Mutations in a nanobody directed at a DHH family phosphoesterase

The target was a DHH family phosphoesterase from Lactobacillales: MTIYSTIIEKIREYDTIIIHRHQRPDPDAVGSQVGLQKLLQKNFPEKTIKVTGFNEPNLAWMAEMDQVSDQDYQGALVIVTDTANTARVDDDRYTQGDFLIKID

The starting nanobody, numbered sequentially along its chain like the target, was: QVQLVESGGGLVQAGGSLRLSCAASGRSLSRLTVGWFRQAPGKEREIVGAIYSDSSNTYYADSVRGRVTISRDYAQNTVYLQMNSLKPEDTAVYYCAAGRGILIGGEPPPEIFSYWGQGTQVTVSS

This is the structural model for those sequences.
């Protein structure tokens, strides 16, 4: 089973998916985070797909993060998109979901 | 709801081999990522390797790559760490840990691991 098939199978198991990235992101990090959100929304329009993190002023032209409540994490799949960055994950609630997928 | 018990530690001469076992009760390890960690005196706990919940993927730290193998026994609900070509630097307390999550493309983050064993001592004499 491929890595992508495994991710898709986990996505199918959850109604809510929350996508994180590392702190102090570059444009590639925000692009990957939001790109995954848009892809999942297109393929699974019934699911709630949110992105979280600090809105860096210099990247606001690309995207603004969603408002994500603590309740959103109950029963949620959390995905952390990572481009081999050593910074901490943005928004420390990424540990509060039901299952964690970290992509490096 | 899962208890992990490590066994198989002991004293071994440099160049020797040892197999550690992580037996689980309360819940099947088949749906969990299982990791092996170690802590030498005066050092931080570090990962040795892991076997992911899909059982087809493993991770090994560079310091042990080529010398260790992690495997599962589904019938015994047990994960093994086979260590070969042991060095005095491998002396540590070894811990088994398990959790819900997978990592693609790197070292499993510690926050995946919710359940921890009490550890087993491995001592490698020169």
């Amino acid at each position: 089973m491929t890595i992508y098939s495994t991710i898709i199978e986990k996505i199918r198991e959850y109604d809510t998916i929350i996508i994180h990235r590392h702190q102090r992101p570059d444009p590639d990090a925000v692009g990957s985070q939001v790109g995954l959100q848009k892809l999942l929304q297109k393929n699974f329009p019934e699911k709630t797909i949110k992105v979280t993190g600090f809105n860096e002023p210099n990247l606001a032209w690309m995207a603004e993060m969603d408002q994500v409540s603590d309740q959103d994490y109950q029963g949620a799949l959390v995905i952390v998109t990572d481009t081999a960055n050593t910074a901490r994950v943005d928004d420390d609630r990424y540990t509060q979901g039901d299952f964690l997928i970290k992509i490096d | 709801q899962v208890q992990l018990v490590e066994s198989g530690g002991g004293l071994v001469q440099a160049g020797g081999s040892l197999r550690l076992s992580c037996a689980a009760s309360g819940r099947s390890l088949s749906r969990l990522t299982v990791g092996w960690f170690r802590q030498a005196p005066g050092k931080e706990r570090e990962i040795v390797g892991a076997i992911y919940s899909d059982s087809s993927n493993t991770y090994y730290a560079d310091s042990v790559r080529g010398r260790v193998t992690i495997s599962r026994d589904y019938a015994q609900n047990t994960v093994y760490l086979q260590m070969n070509s042991l060095k005095p630097e491998d002396t540590a307390v070894y811990y088994c840990a398990a959790g819900r999550g997978i990592l693609i493309g790197g070292e499993p983050p510690p926050e995946i691991f919710s359940y921890w064993g009490q550890g087993t001592q491995v001592t490698v004499s020169s």

Every structure and binding outcome described here was computed rather than measured.

Pro109Asp, in CDR3, was evaluated for its effect on binding, and the prediction was favorable. The proline had rested against target Lys102, whereas the aspartate formed a salt bridge with it, as did binder Glu111. Pairing that charge probably helped, although contacts also shifted elsewhere, with CDR2 replacing binder Ile104 against target Ile3. This variant became the parent, the design on which further mutations were built.

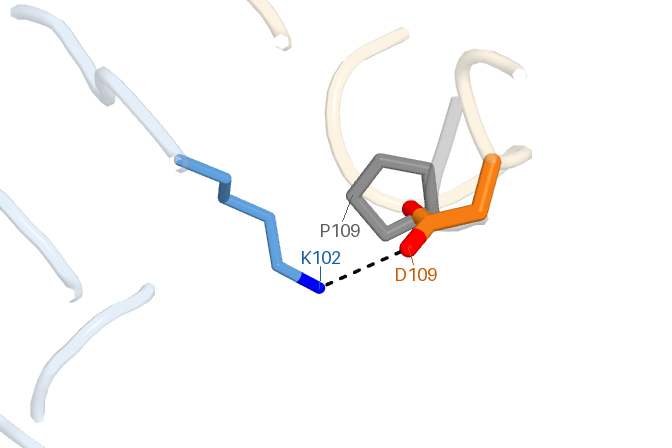
Pro109Asp beside target Lys102, with the old side chain in gray, the new one in orange and the target in blue. Throughout, dashed lines are the polar contacts of just the one model drawn; the text follows the consensus of the predictions, so the two can differ.

With Ile102Asn applied in CDR3, predicted binding was greatly reduced. The isoleucine had lain against target Ile3 and Phe99 while its backbone hydrogen-bonded to Leu100 and Lys102 on a target strand. The variant could not be placed reliably on the target, presumably because a polar amide suited that hydrophobic patch poorly.

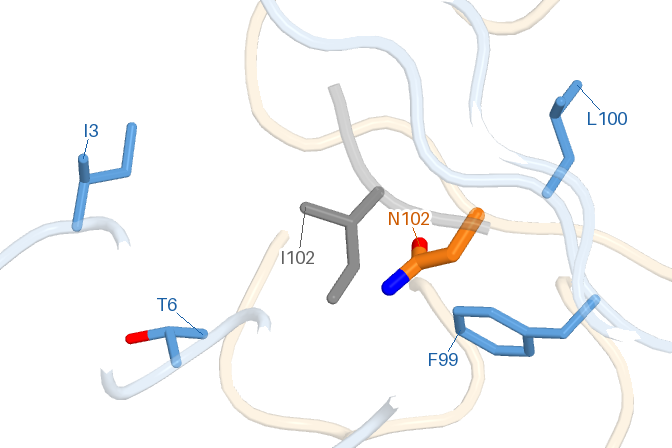
Ile102Asn with target Ile3, Thr6, Phe99 and Leu100.

Due to Gly101Phe, one residue earlier in CDR3, the modelled interaction was strongly reinforced. Glycine had only grazed target Phe99 and Leu100, but the new ring settled onto Leu100, and binder Ile104 picked up target Ile3 and Ile103. The added nonpolar burial apparently outweighed the loss of the Asp109 salt bridge and the CDR2 contacts with target Ile3. Phe101 was carried forward.

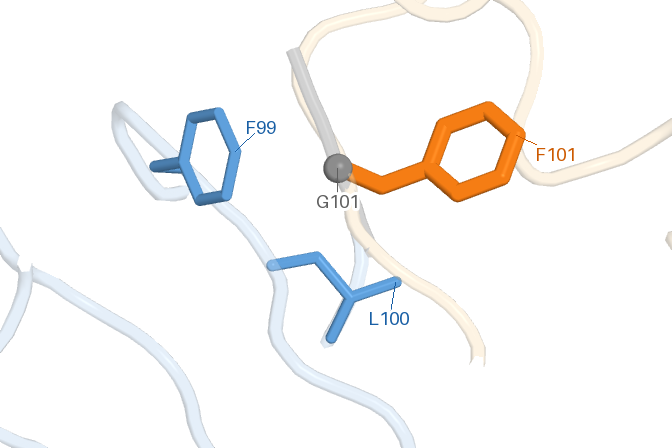
Gly101Phe with target Phe99 and Leu100.

The binder bearing Arg31Asp, in CDR1, was predicted to engage the target about as tightly as the parent did. The arginine had held a positive charge near target Lys10, while the aspartate only brushed target Phe99. Removing that likely repulsion seemed to count for little by itself, and the mutation was set aside.

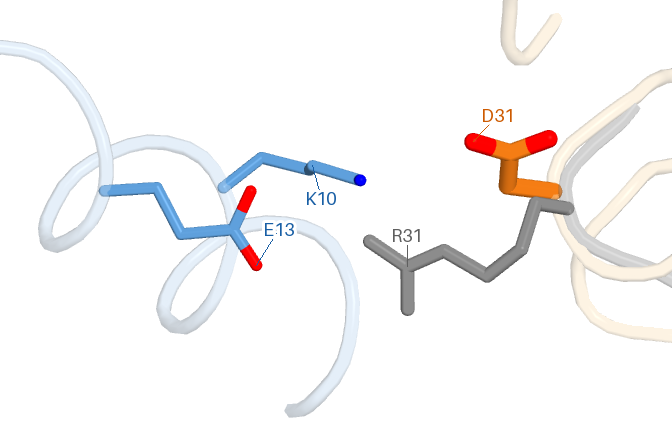
Arg31Asp with target Lys10 and Glu13.

After Phe101Tyr and Ile102Thr together, computed binding deteriorated sharply. Tyr101 still met target Leu100. Thr102 kept the backbone hydrogen bonds and the contact with target Phe99, but traded target Thr6 for Ile101. Each mutation brought a hydroxyl to a largely nonpolar surface, a plausible cost, though this variant could not apportion the blame.

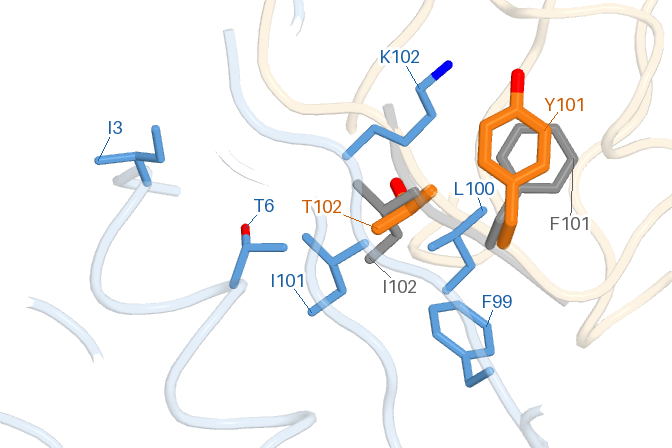
Phe101Tyr and Ile102Thr with target Thr6, Phe99, Leu100 and Ile101.

Phe101Trp was assessed next, and the predicted effect on binding was unfavorable. The indole lay on target Leu100 as the phenyl ring had, and binder Ile102 gained a contact with target Ile101. These contacts did not explain the decline, although the larger ring may have fitted less comfortably.

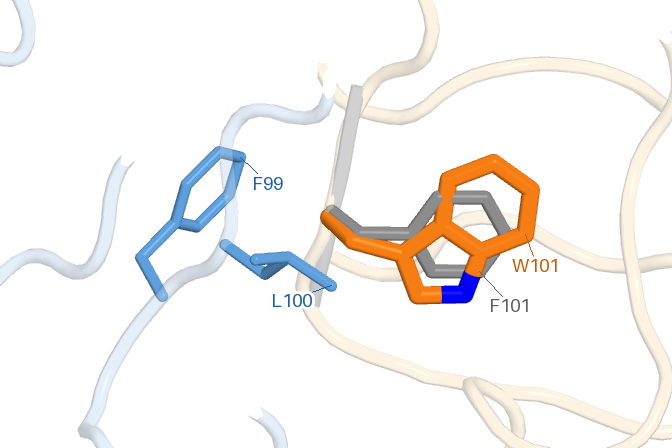
Phe101Trp with target Phe99 and Leu100.

With Leu103Val and Gly106His applied in CDR3, binding was expected to be maintained. Valine leaned on target Lys102 as leucine had, and histidine reached target Asp104, which glycine had scarcely touched. Binder Asn57 returned to target Ile3 and the Asp109 salt bridge re-formed, yet these additions brought no clear advantage, and the parent stayed.

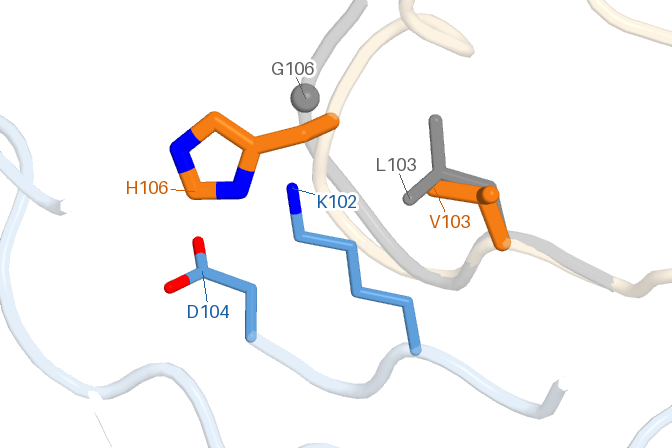
Leu103Val and Gly106His with target Lys102 and Asp104.

The binder bearing Phe101Leu engaged the target about as tightly as the parent in the prediction. Leucine covered target Leu100, and nothing changed elsewhere. The position therefore appeared to need a hydrophobic side chain of suitable size, with aromaticity optional. Phenylalanine was retained.

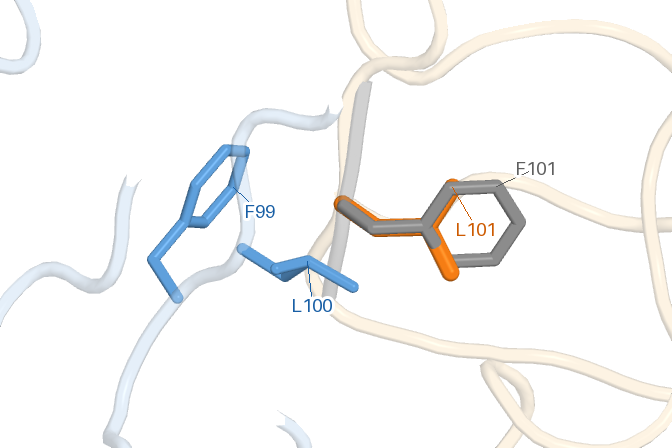
Phe101Leu with target Phe99 and Leu100.

Predicted binding after Leu103Lys and Glu111Trp, both in CDR3, remained comparable. Lys103 made a salt bridge with target Asp104 but sat near the like charge of target Lys102. Trp111 exchanged a hydrogen bond to target Tyr94 for packing across Tyr94, Thr95, Leu100 and Lys102, while binder Ile104 left target Ile3 and Ile103 for Tyr4. Gains and losses may have cancelled, and neither mutation was kept.

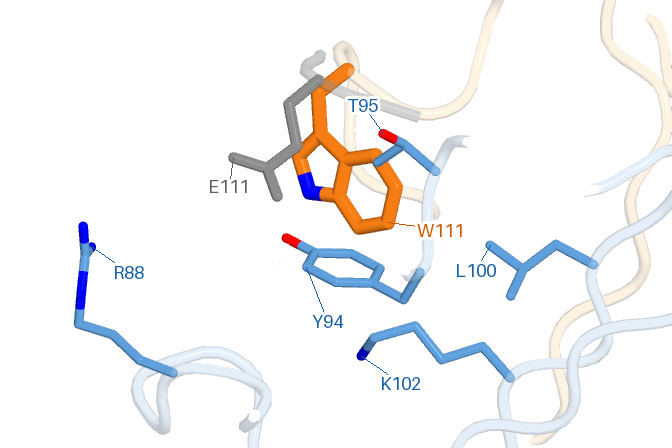
Glu111Trp with target Tyr94, Thr95, Leu100 and Lys102.

Arg31Lys in CDR1 and Gly105Tyr in CDR3 were evaluated together, and the computed verdict was unfavorable. Arg31 had been near target Lys10 and Gly105 had skimmed target Asp104, but neither replacement found a stable partner. The contacts offered no clear cause. Losing glycine's backbone freedom was one possibility, though the two mutations were not separated.

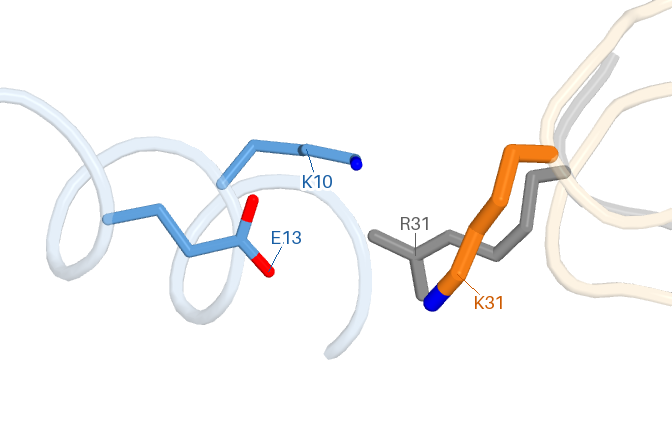
Arg31Lys with target Lys10 and Glu13.

With Leu103Tyr in place, modelled binding was maintained. Tyrosine rested on target Lys102 just as leucine had, and binder Asn57 touched target Ile3. Position 103 seemed tolerant of quite different side chains, and the parent was left unchanged.

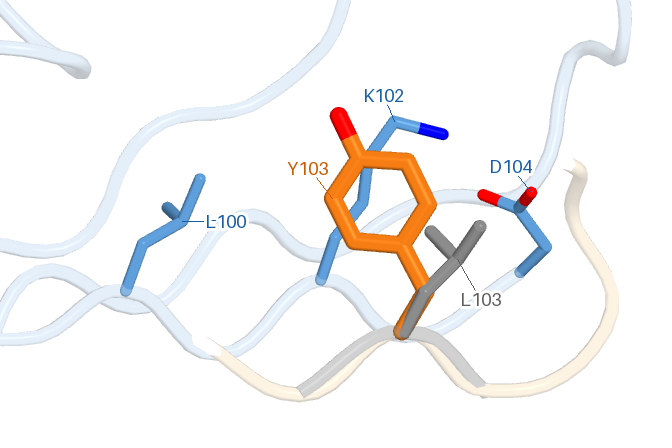
Leu103Tyr with target Leu100, Lys102 and Asp104.

Due to Phe101Trp and Ile104Phe, the predicted interaction was severely undermined. Trp101 stayed on target Leu100. Phe104 preserved the isoleucine's contacts with target Ile3, Ile7 and Ile103 and its backbone hydrogen bonds to Lys102 and Asp104, and added target Ile101. Since Phe101Trp alone had done less harm, the ring at 104 probably contributed, perhaps by crowding the space between the target's helix and strand.

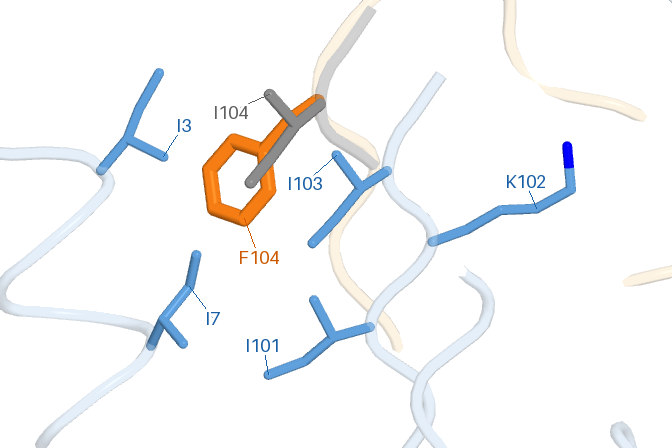
Ile104Phe with target Ile3, Ile7, Ile101 and Ile103.

The binder bearing Arg31Asp and the CDR2 mutation Asp54Gly was predicted to engage the target more tightly than the parent did. Position 54 gave up a salt bridge with target Lys10 for a backbone hydrogen bond to target Thr6, and Asp31 removed a positive charge near that lysine. Binder Ser55 and Asn57 closed onto target Ile3 as Ile104 left it. Arg31Asp alone had been neutral, which pointed to the glycine or the combination, possibly because CDR2 could now approach the helix more closely. Both mutations entered the parent.

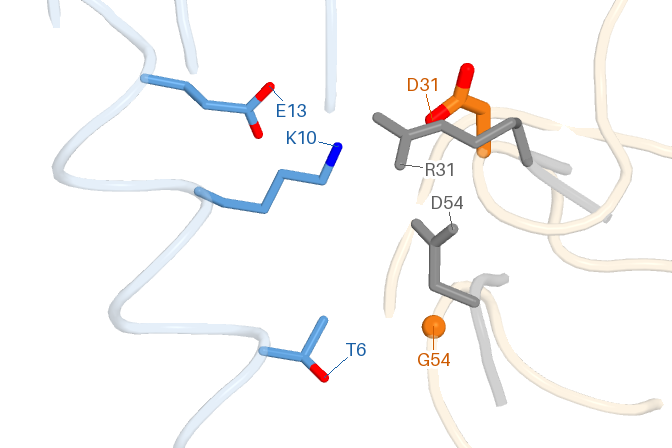
Arg31Asp and Asp54Gly with target Thr6, Lys10 and Glu13.

After Phe101Ile and Ile102Phe, computed binding deteriorated. Ile101 remained on target Leu100, and Phe102 extended the old contacts to target Ile7 and Ile101. However, binder Gly54 lost its hydrogen bond, and Ser55 and Asn57 came off target Ile3. The bulkier residue at 102 may have displaced CDR2, though the branched side chain at 101 could also have mattered.

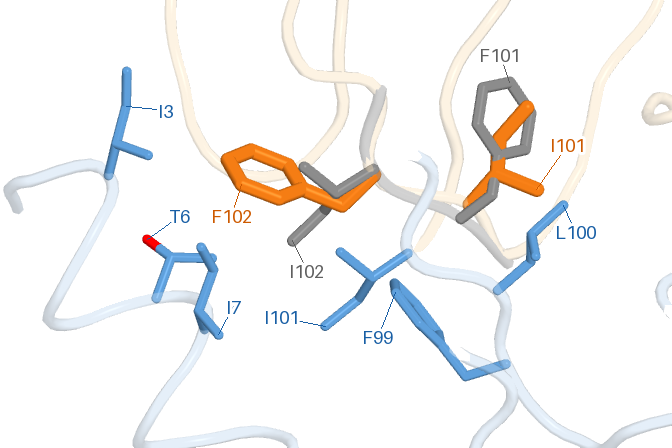
Phe101Ile and Ile102Phe with target Ile3, Thr6, Ile7, Phe99, Leu100 and Ile101.

Gly54Tyr and Phe101Arg were tested as a pair, and the prediction was strongly unfavorable. Tyr54 lay against target Thr6 and Lys10 in place of the backbone hydrogen bond, and Arg101 put a charged side chain on nonpolar target Leu100. CDR2 also lost target Ile3, and binder Arg100 lost its hydrogen bond to target Tyr14. Either the bulk or the charge could have been responsible.

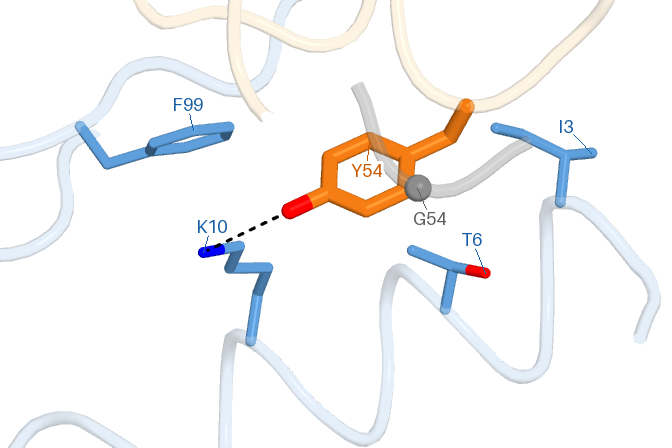
Gly54Tyr with target Ile3, Thr6, Lys10 and Phe99.

With Phe101Tyr and Gly105Pro applied, expected binding was much reduced. Tyr101 kept target Leu100, proline met target Asp104 more fully than glycine had, and binder Ile104 regained target Ile3, so the contacts did not account for the loss. Tyr101 had now appeared in two poor variants, although proline could also have strained the loop.

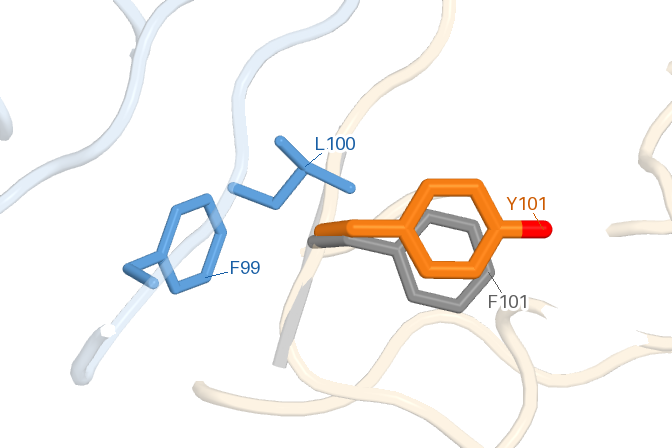
Phe101Tyr with target Phe99 and Leu100.

Due to Ser55Val in CDR2 and Leu103Val in CDR3, the modelled interaction was reinforced. Position 55 moved from target Ile3 to Thr6, while the Gly54 hydrogen bond to that threonine disappeared. Val103 drew back from target Lys102 and made only glancing contacts. Leu103Val had earlier been part of a neutral pair, so nonpolar packing by Val55 was an appealing explanation, but no variant isolated it. Both mutations were kept.

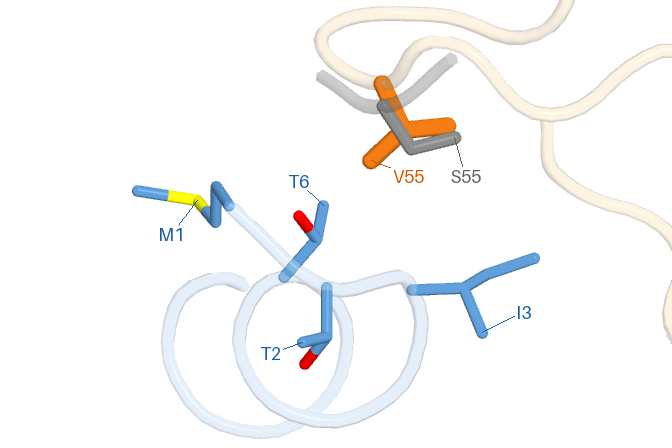
Ser55Val with target Met1, Thr2, Ile3 and Thr6.

The binder bearing Phe101Tyr alone was predicted to engage the target far less tightly than the parent did. The ring still sat on target Leu100, and binder Ile104 gained target Tyr4, so no lost contact explained it. The added hydroxyl may have been shielded from water without finding a partner. This result suggested that Tyr101 had also hurt the earlier pairs containing it.

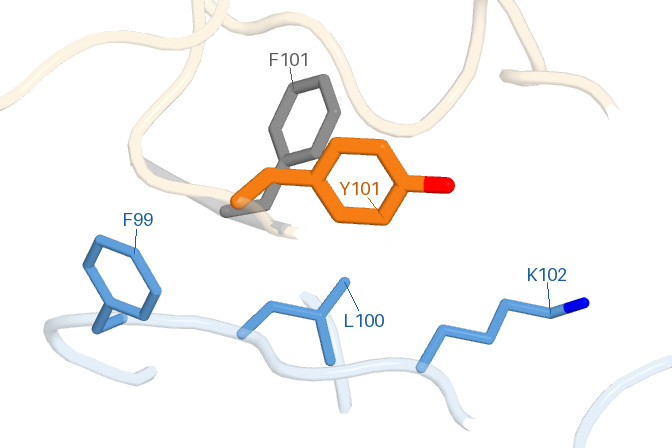
Phe101Tyr with target Phe99, Leu100 and Lys102.

Predicted binding after Arg100Glu and Phe101Ala, both in CDR3, deteriorated greatly. Arg100 had formed a salt bridge with target Asp98 and hydrogen bonds to its backbone and to target Tyr14. Glutamate lost all of these, keeping the contact with target Phe99 and the backbone pairing with Leu100. Ala101 still touched target Leu100 but offered much less surface. Both changes plausibly cost more than was gained by removing the arginine's charge from near target Lys10.

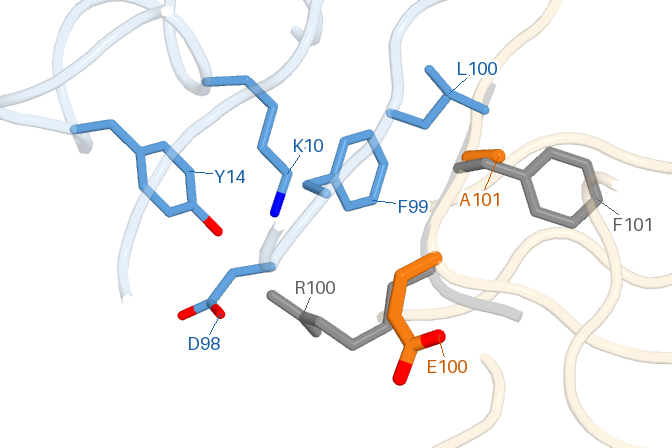
Arg100Glu and Phe101Ala with target Lys10, Tyr14, Asp98, Phe99 and Leu100.

The best design overall carried Arg31Asp, Asp54Gly, Ser55Val, Gly101Phe, Leu103Val and Pro109Asp. Its interface was modelled with confidence, and it was predicted to bind far better than the starting nanobody. Its sequence was: QVQLVESGGGLVQAGGSLRLSCAASGRSLSDLTVGWFRQAPGKEREIVGAIYSGVSNTYYADSVRGRVTISRDYAQNTVYLQMNSLKPEDTAVYYCAAGRFIVIGGEPDPEIFSYWGQGTQVTVSS

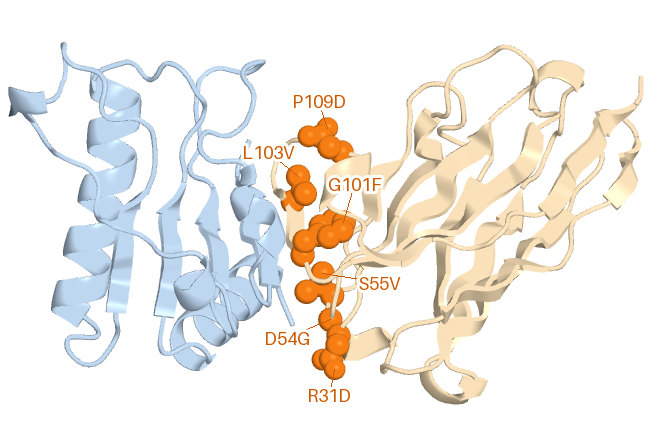
The final complex, with the target in pale blue, the binder in pale orange and the side chains that differ from the start as orange spheres.

Taken together, the predictions favored a binder whose CDR3 ran along the target strand, with the backbone of positions 100, 102 and 104 hydrogen-bonded to target Leu100, Lys102 and Asp104. The preferred side chains were arginine at 100, reaching target Asp98 and Tyr14, phenylalanine or leucine at 101, covering target Leu100 alongside binder Ile112, and isoleucines at 102 and 104, facing the hydrophobic surface around target Ile3, Ile7 and Phe99. In CDR2 they favored glycine at 54 and valine at 55 next to the target helix, each adopted as part of a pair, with Ser53 on target Phe99 and Asn57 on target Ile3. Aspartate at 109 helped when introduced, although its salt bridge did not persist, and positions 31 and 103 appeared permissive.

The predictions argued most directly against tyrosine, tryptophan or glycine at binder position 101 and asparagine at 102. Less certainly, because the evidence came from pairs, they disfavored aromatic rings at 54, 102 and 104, replacement of Gly105, and charge reversal at 100. Additional contacts often accompanied weaker predicted binding, so matching side-chain size and polarity to each site appeared to matter more than touching more of the target.